# Fitting a minibinder to a DNA methyltransferase

Our starting design is a 66-residue, three-helix minibinder that lays its first helix across a largely hydrophobic patch of DNA N-6-adenine-methyltransferase.

Target: MFSSANQAWCTRWTTFNSIQEQLGREYNLDPCCLEETAKCDNFLTPKQDMFTIKNPLQRFEKETEIQMFVNPEYGRNQRKFVEHVADWCEYDNVIADVLIPARTDTALFHDVILPRATGVYFIKGRITFGSNEYWEMLWEKEYLDNGKKNSLYQKHGKMSAAPFPSMIVSFGGDSDFEYGTLKLDKESYD

Starting binder: KKPRLTLEQSIKKWIEAFSVVGEQGFAEESIKNLEKQLEDYRELRKELGDKTSDEEILKKLRKKRR

Computed backbone of the complex, before any changes:
Amino acid sequence: MFSSANQAWCTRWTTFNSIQEQLGREYNLDPCCLEETAKCDNFLTPKQDMFTIKNPLQRFEKETEIQMFVNPEYGRNQRKFVEHVADWCEYDNVIADVLIPARTDTALFHDVILPRATGVYFIKGRITFGSNEYWEMLWEKEYLDNGKKNSLYQKHGKMSAAPFPSMIVSFGGDSDFEYGTLKLDKESYD
Amino acid sequence: KKPRLTLEQSIKKWIEAFSVVGEQGFAEESIKNLEKQLEDYRELRKELGDKTSDEEILKKLRKKRR
Repeated sequence: MFSSANQAWCTRWTTFNSIQEQLGREYNLDPCCLEETAKCDNFLTPKQDMFTIKNPLQRFEKETEIQMFVNPEYGRNQRKFVEHVADWCEYDNVIADVLIPARTDTALFHDVILPRATGVYFIKGRITFGSNEYWEMLWEKEYLDNGKKNSLYQKHGKMSAAPFPSMIVSFGGDSDFEYGTLKLDKESYD
Repeated sequence: KKPRLTLEQSIKKWIEAFSVVGEQGFAEESIKNLEKQLEDYRELRKELGDKTSDEEILKKLRKKRR
């Protein structure tokens, strides 16, 4: 299962920083992560369970606004995460940018994104997820330099760019609907 | 709170987004999917009338997608 709560599929810092800079955001909440993969000072892990929080401004009461960066879990539960984020963005001063596959043939797209999104930014090219430190510790080859099988390669396969194009889907804010493209820093593709 | 786009307006905006900036092979298939949904939306609107909510139409569109 792919998600930001998995170091192999977390958002790289170079990717996060490039998105934040190009979109002019000041992200202060990462609701879908592990402590070690969090990209924001405020964050939620599976143990903290974002679905128990009805208003993020009440949970993070020192913040006067919430700007989320969301890399939600892939698979059958992805809609649940994105729908909850969209519900939060019905509050004033709560916005989110959600990084997901650029697909229009899913229930997530038809039932949540299409009726509720306030913008989309298509990412040019296929980005690579996972922290650089994580991938330097993991295999890139089936065999280690000493000739033994790399157990991480056998468990996870060769790391590569995502098998899908990505988009950023925005929720909340005052705009009706904005769209554009993003070309990220080179390291986001390596 | 500022009103959101209607479902029809949103479908049109997504078609525009893919057409103008979305490019590559995925844009063409995405546009086709959206054009089908726009056609289905308009058919349901015609059948059900102008007072039917977008939420109700969306529920019916979900059933057709199955």

Every residue we number above 66 belongs to the target; the others are the binder's. On helix 1, W14 sits among target F109, I113, L114, V120, M167 and F177. Helix 2 runs past target T104, helix 3 meets H110 and D111, and the N-terminal loop reaches several acidic residues.

All structures here are modeled, and the binding effects estimated from them are untested by experiment. Each candidate is made from the parent, the best design so far.

## Helix 1 and the hydrophobic patch

Problem: W14 occupies that cluster, A17 rests on target Y179, and S30 hydrogen-bonds to T104. Are W14Y, A17M and S30Y good or bad for binding?

Solution: Very bad, the prediction says. No reliable pose emerges, so we can only suspect that a smaller central ring and two bulkier side chains spoil the fit.

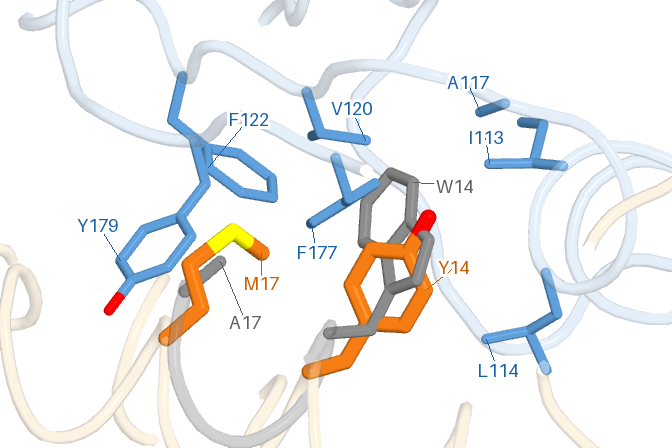
W14Y and A17M, with old side chains gray, new ones orange, and target residues including L114, V120 and Y179 blue. Only one of the repeated predictions is pictured each time, with dashes for its possible hydrogen bonds; the text goes by what most predictions agree on, which may be fewer bonds.

Problem: L7 touches target L114 and P115, W14 fills its pocket, and R65 leans on H110. Would a candidate with L7F, W14V and R65Y outcompete the parent?

Solution: No, it is predicted to lose heavily. Its placement is uncertain. Valine probably cannot span the surface tryptophan covers, though the other mutations may contribute.

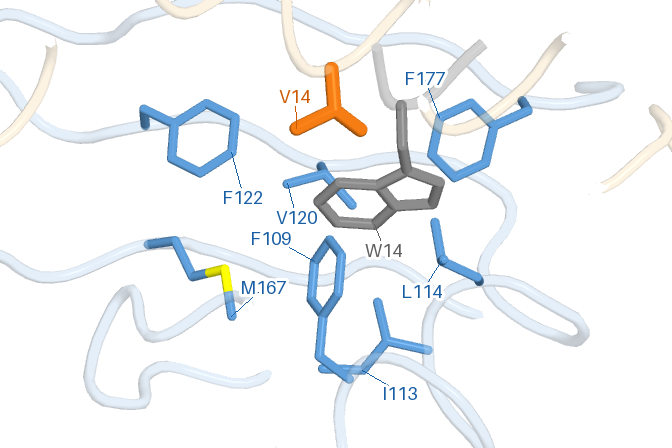
W14V among target F109, I113, L114, V120 and F177.

Problem: K13 lies against target F177, and F18 against T104 and F122. Is binding lost with K13L and F18K?

Solution: Yes, predicted binding declines sharply, leaving no trustworthy pose. One plausible cause is the cost of burying a charge where an aromatic ring sat.

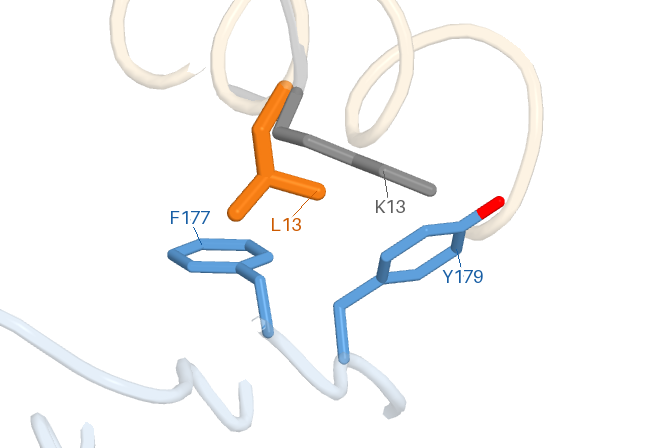
K13L, laid onto the parent's pose, beside target F177 and Y179.

## The N-terminal loop and neighboring helices

Problem: K1 forms a salt bridge with target D92; K2 forms one with D176 and bonds to the D174 backbone. With K1Y and K2N, does binding match, exceed or fall short of the parent's?

Solution: It roughly matches in the model, and the parent stays. Y1 meets target P115, N2 bonds to the backbone of P115, A117 and D176, and S10 loses its backbone partner, L114. Gains may simply offset losses.

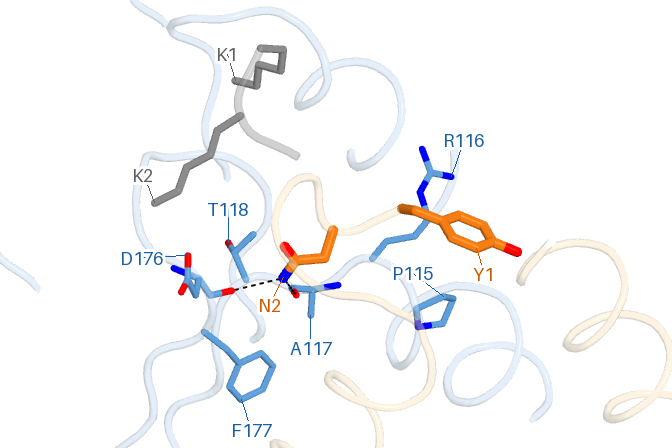
K1Y and K2N near target P115, A117 and D176, with the parent laid onto the new pose.

Problem: L7 covers target L114 and P115, and N33 hydrogen-bonds to T104. Do L7E and N33S help or hurt?

Solution: They hurt predicted binding. E7 only grazes leucine's partners, and S33 makes no lasting contact. A carboxylate probably suits that nonpolar spot poorly.

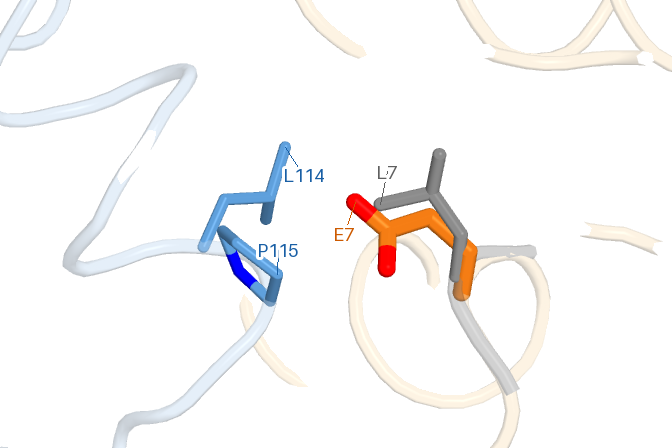
L7E beside target L114 and P115.

Problem: A17 touches target Y179, and L34 touches F109. Would A17M with L34M beat the parent to the target?

Solution: No, we expect it to lose. M34 keeps F109 and M17 adds V120 and F122, but W14 loses M167 and E16 loses its hydrogen bond to Y179. The longer residue at 17 may crowd its neighbors.

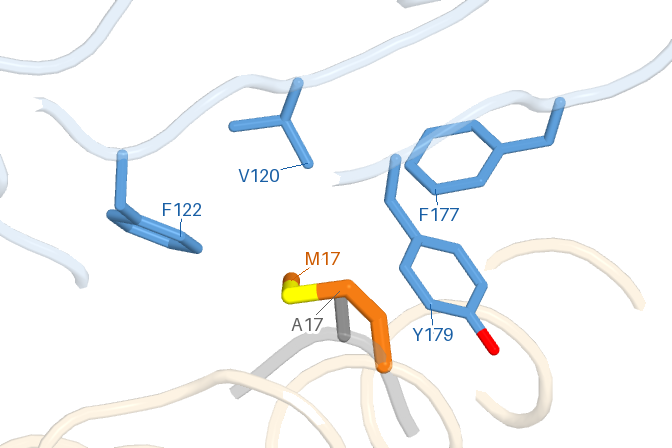
A17M against target V120, F122 and Y179.

Problem: P3 brushes target D176, S10 bonds to the L114 backbone, and S30 bonds to T104. Do P3N, S10R and S30K cost binding?

Solution: Yes, modeled binding declines. N3 still only brushes D176, and R10 bonds to the P115 and A117 backbone. K30 touches T104 without the hydrogen bond, a loss that may outweigh arginine's new contacts.

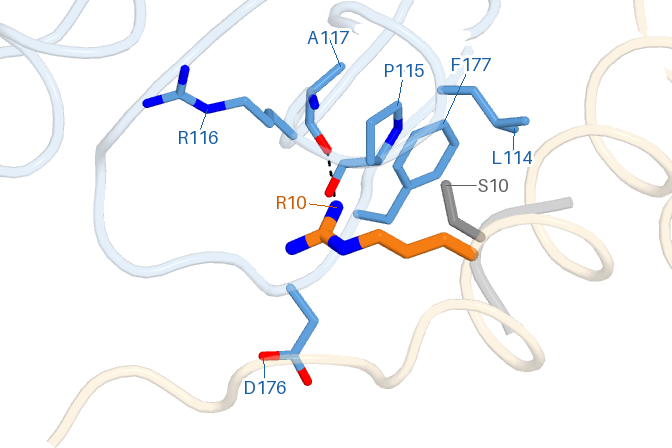
S10R near target L114, P115, R116 and A117.

Problem: R4 pairs with target E90 near the like-charged R116, while F18 contacts T104 and F122. Does a candidate with R4Y and F18R retain, exceed or fall short of the parent's binding?

Solution: It is predicted to fall far short, with no dependable pose. A charge again replaces F18, strengthening our suspicion that this site needs a hydrophobic residue.

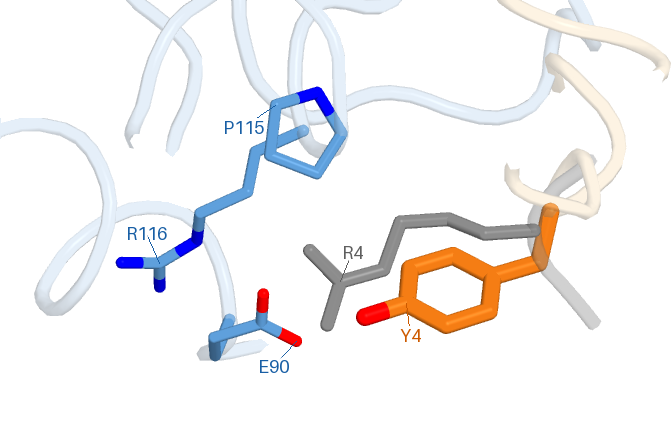
R4Y, laid onto the parent's pose, near target E90 and R116.

Problem: P3 skims target D176, and R62 forms a salt bridge with D111 while lying near R79. Are P3N and R62A good or bad for binding?

Solution: Good, by prediction, and this becomes the parent. N3 rests on target R116 and A117 and bonds to the latter's backbone, while A62 hardly reaches D111. Salt bridges appear from R4 to D176 and E23 to R126, though S10 loses its bond. A more adaptable loop or relief of repulsion from R79 could explain the gain.

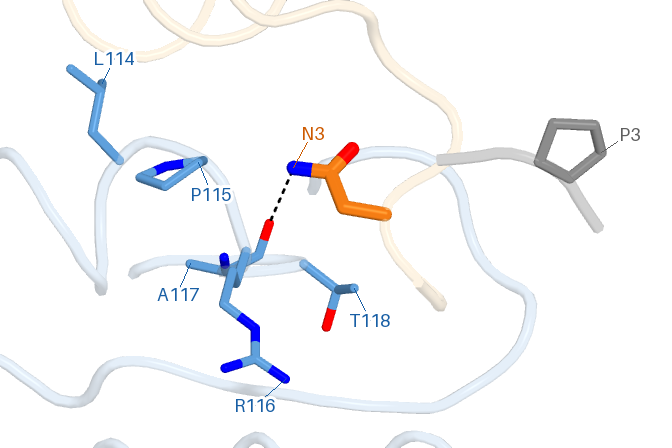
P3N beside target R116 and A117, with the old binder laid onto the new pose.

Problem: K2 now contacts target E90, G172 and D92, and N3 holds R116 and A117. Would K2T with N3S outcompete this parent?

Solution: Plausibly not; the models look evenly matched, so the parent stays. T2 touches target E90 and R116, and S3 makes only glancing contacts. K1 takes over the D92 salt bridge, perhaps compensating.

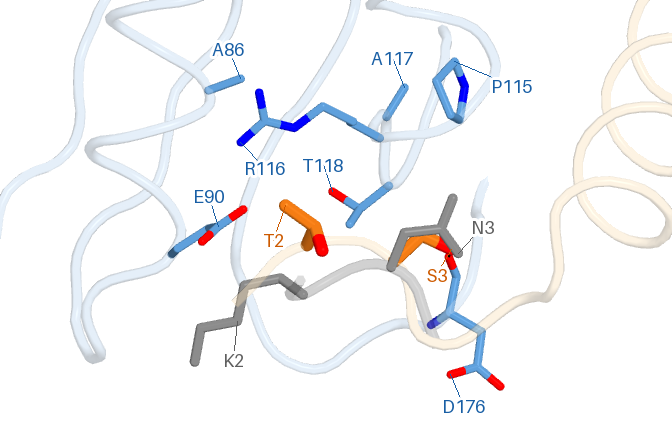
K2T and N3S near target E90, R116 and A117.

## The helical face and its rim

Problem: W14 sits in its pocket, E16 bonds to target Y179, and E23 pairs with R126. Is binding lost with W14Y, E16D and E23P?

Solution: Yes, computed binding drops. Y14 keeps most of the pocket but misses M167, D16 preserves its bond, and P23 trades the salt bridge for contact with F122. The smaller ring or the missing charge pair may be responsible.

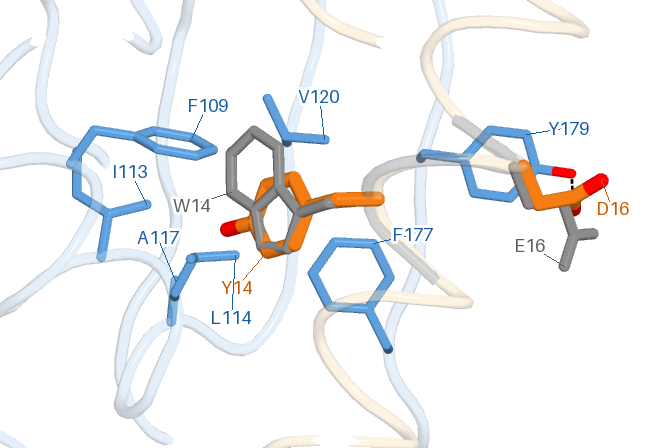
W14Y and E16D with target F109, L114, F177 and Y179.

Problem: K1 makes a backbone hydrogen bond with target E90, and S30 bonds to T104. Do K1H and S30Y leave binding level with, above or below the parent's?

Solution: Below, in the prediction. H1 scarcely meets E90. Y30 spreads over target A102, R103 and T104 and bonds to the A102 backbone, but the salt bridges to D176 and R126 disappear. A large residue at 30 may shift the binder.

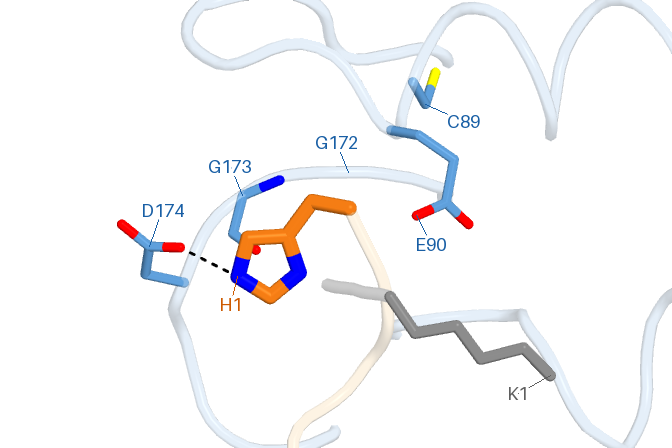
K1H near target E90 and G172, with the parent laid onto the new pose.

Problem: S10 now only grazes target L114, and F26 lies on R103 and P165. Would S10Q with F26Y outcompete the parent?

Solution: Yes, we expect so, and both mutations carry forward. Q10 bonds to the target backbone at L114 and A117 and touches P115, while Y26 covers A102 and P165. W14 gains a bond to the L114 backbone, though N3 loses its packing. Glutamine plausibly reaches groups serine cannot, but we cannot separate its effect from tyrosine's.

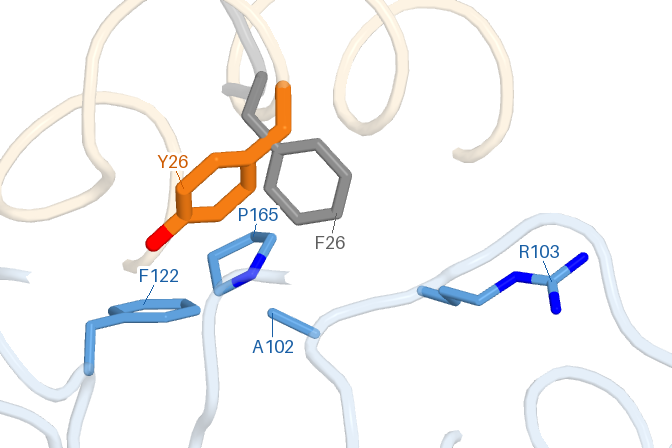
F26Y beside target A102, R103 and P165.

Problem: K1 brushes target E90, G22 brushes F122, and K12 and K51 have no consistent target partners. Do K1R, K12E, G22A and K51E weaken binding?

Solution: No, predicted binding improves, giving us a new parent. R1 still brushes E90, and the other three make no stable contact. A17 gains F122, while Q10 and V21 lose some packing. These contacts do not explain the improvement.

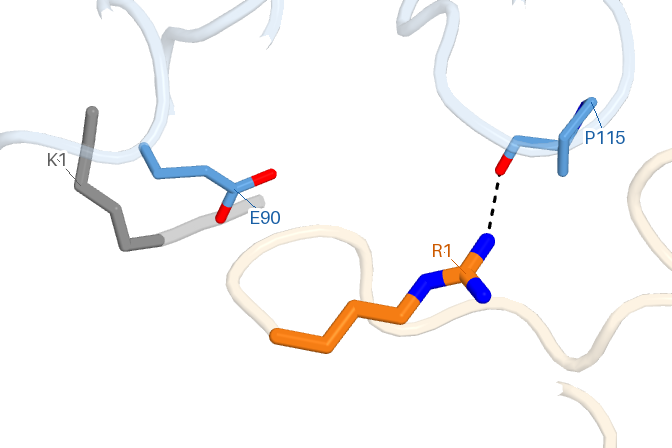
K1R near target E90 and P115, with the old binder laid onto the new pose.

Problem: R1 skims target E90, N3 bonds to A117, L7 touches P115, and F18 meets T104 and F122. With R1E, N3W, L7A and F18A, does binding hold, rise or fall?

Solution: It is predicted to fall steeply, and the binder cannot be placed with confidence. Trimming L7 and F18 probably removes important hydrophobic surface, although the loop mutations may matter too.

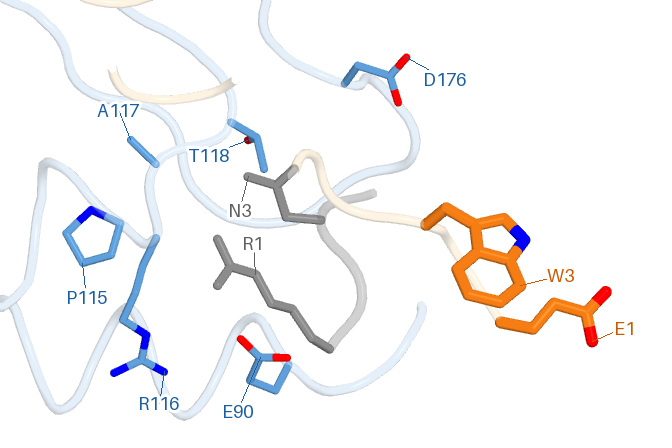
R1E and N3W, laid onto the parent's pose, near target E90, R116 and A117.

Problem: E28 has no regular target partner, N33 bonds to target T104, and Q37 lightly touches H110 and L114. Are E28R, N33I and Q37V good or bad for binding?

Solution: Good, the model says, and all three are kept. R28 makes no lasting contact, I33 and V37 only skim the target, and Q10 exchanges a backbone bond to P115 for packing. Nonpolar residues may suit this edge, but the contacts offer no clear explanation.

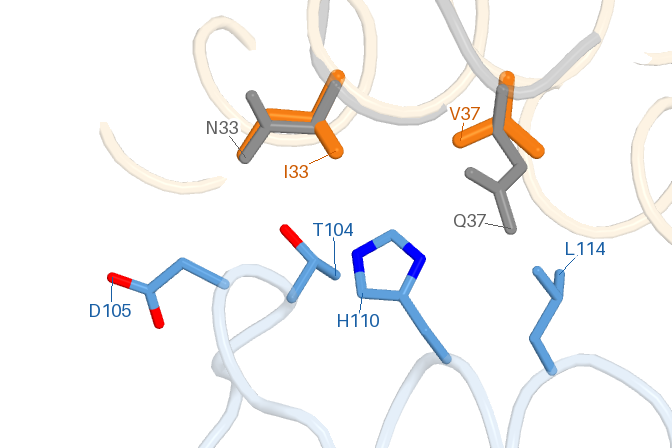
N33I and Q37V near target T104, D105, H110 and L114.

## The whole interface

That candidate is the best overall, predicted to bind far better than the start. It carries K1R, P3N, S10Q, K12E, G22A, F26Y, E28R, N33I, Q37V, K51E and R62A.

Final binder: RKNRLTLEQQIEKWIEAFSVVAEQGYARESIKILEKVLEDYRELRKELGDETSDEEILKKLAKKRR

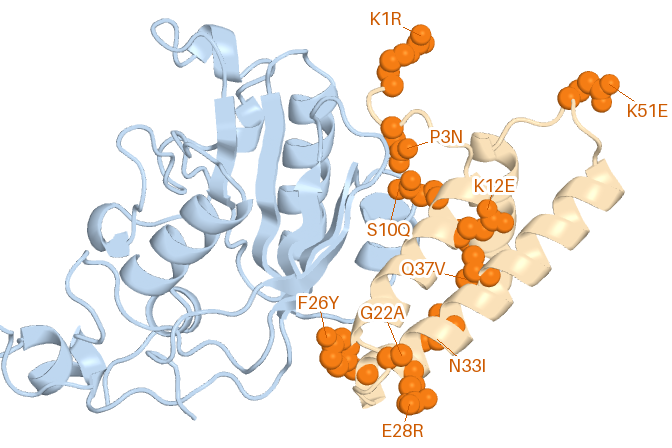
The final complex, with the target pale blue, the binder pale orange, and side chains that differ from the start as orange spheres.

What does this target want? Every candidate combines mutations, so our lessons about single positions are inferences. The predictions favor a hydrophobic face on helix 1: tryptophan at 14 among target F109, I113, L114, V120 and F177, phenylalanine at 18 against F122, leucine at 7 on P115, and a small alanine at 17 beside Y179.

Around that core, they favor hydrogen bonds from side chains of suitable length: Q10 to the target backbone, E16 to Y179, and S30 to T104. An aromatic ring at 26 covers P165, while the N-terminal loop tolerates several arrangements.

The predictions discourage shrinking W14, charging or trimming L7 and F18, and enlarging positions 17 and 30, where added contacts accompany weaker computed binding.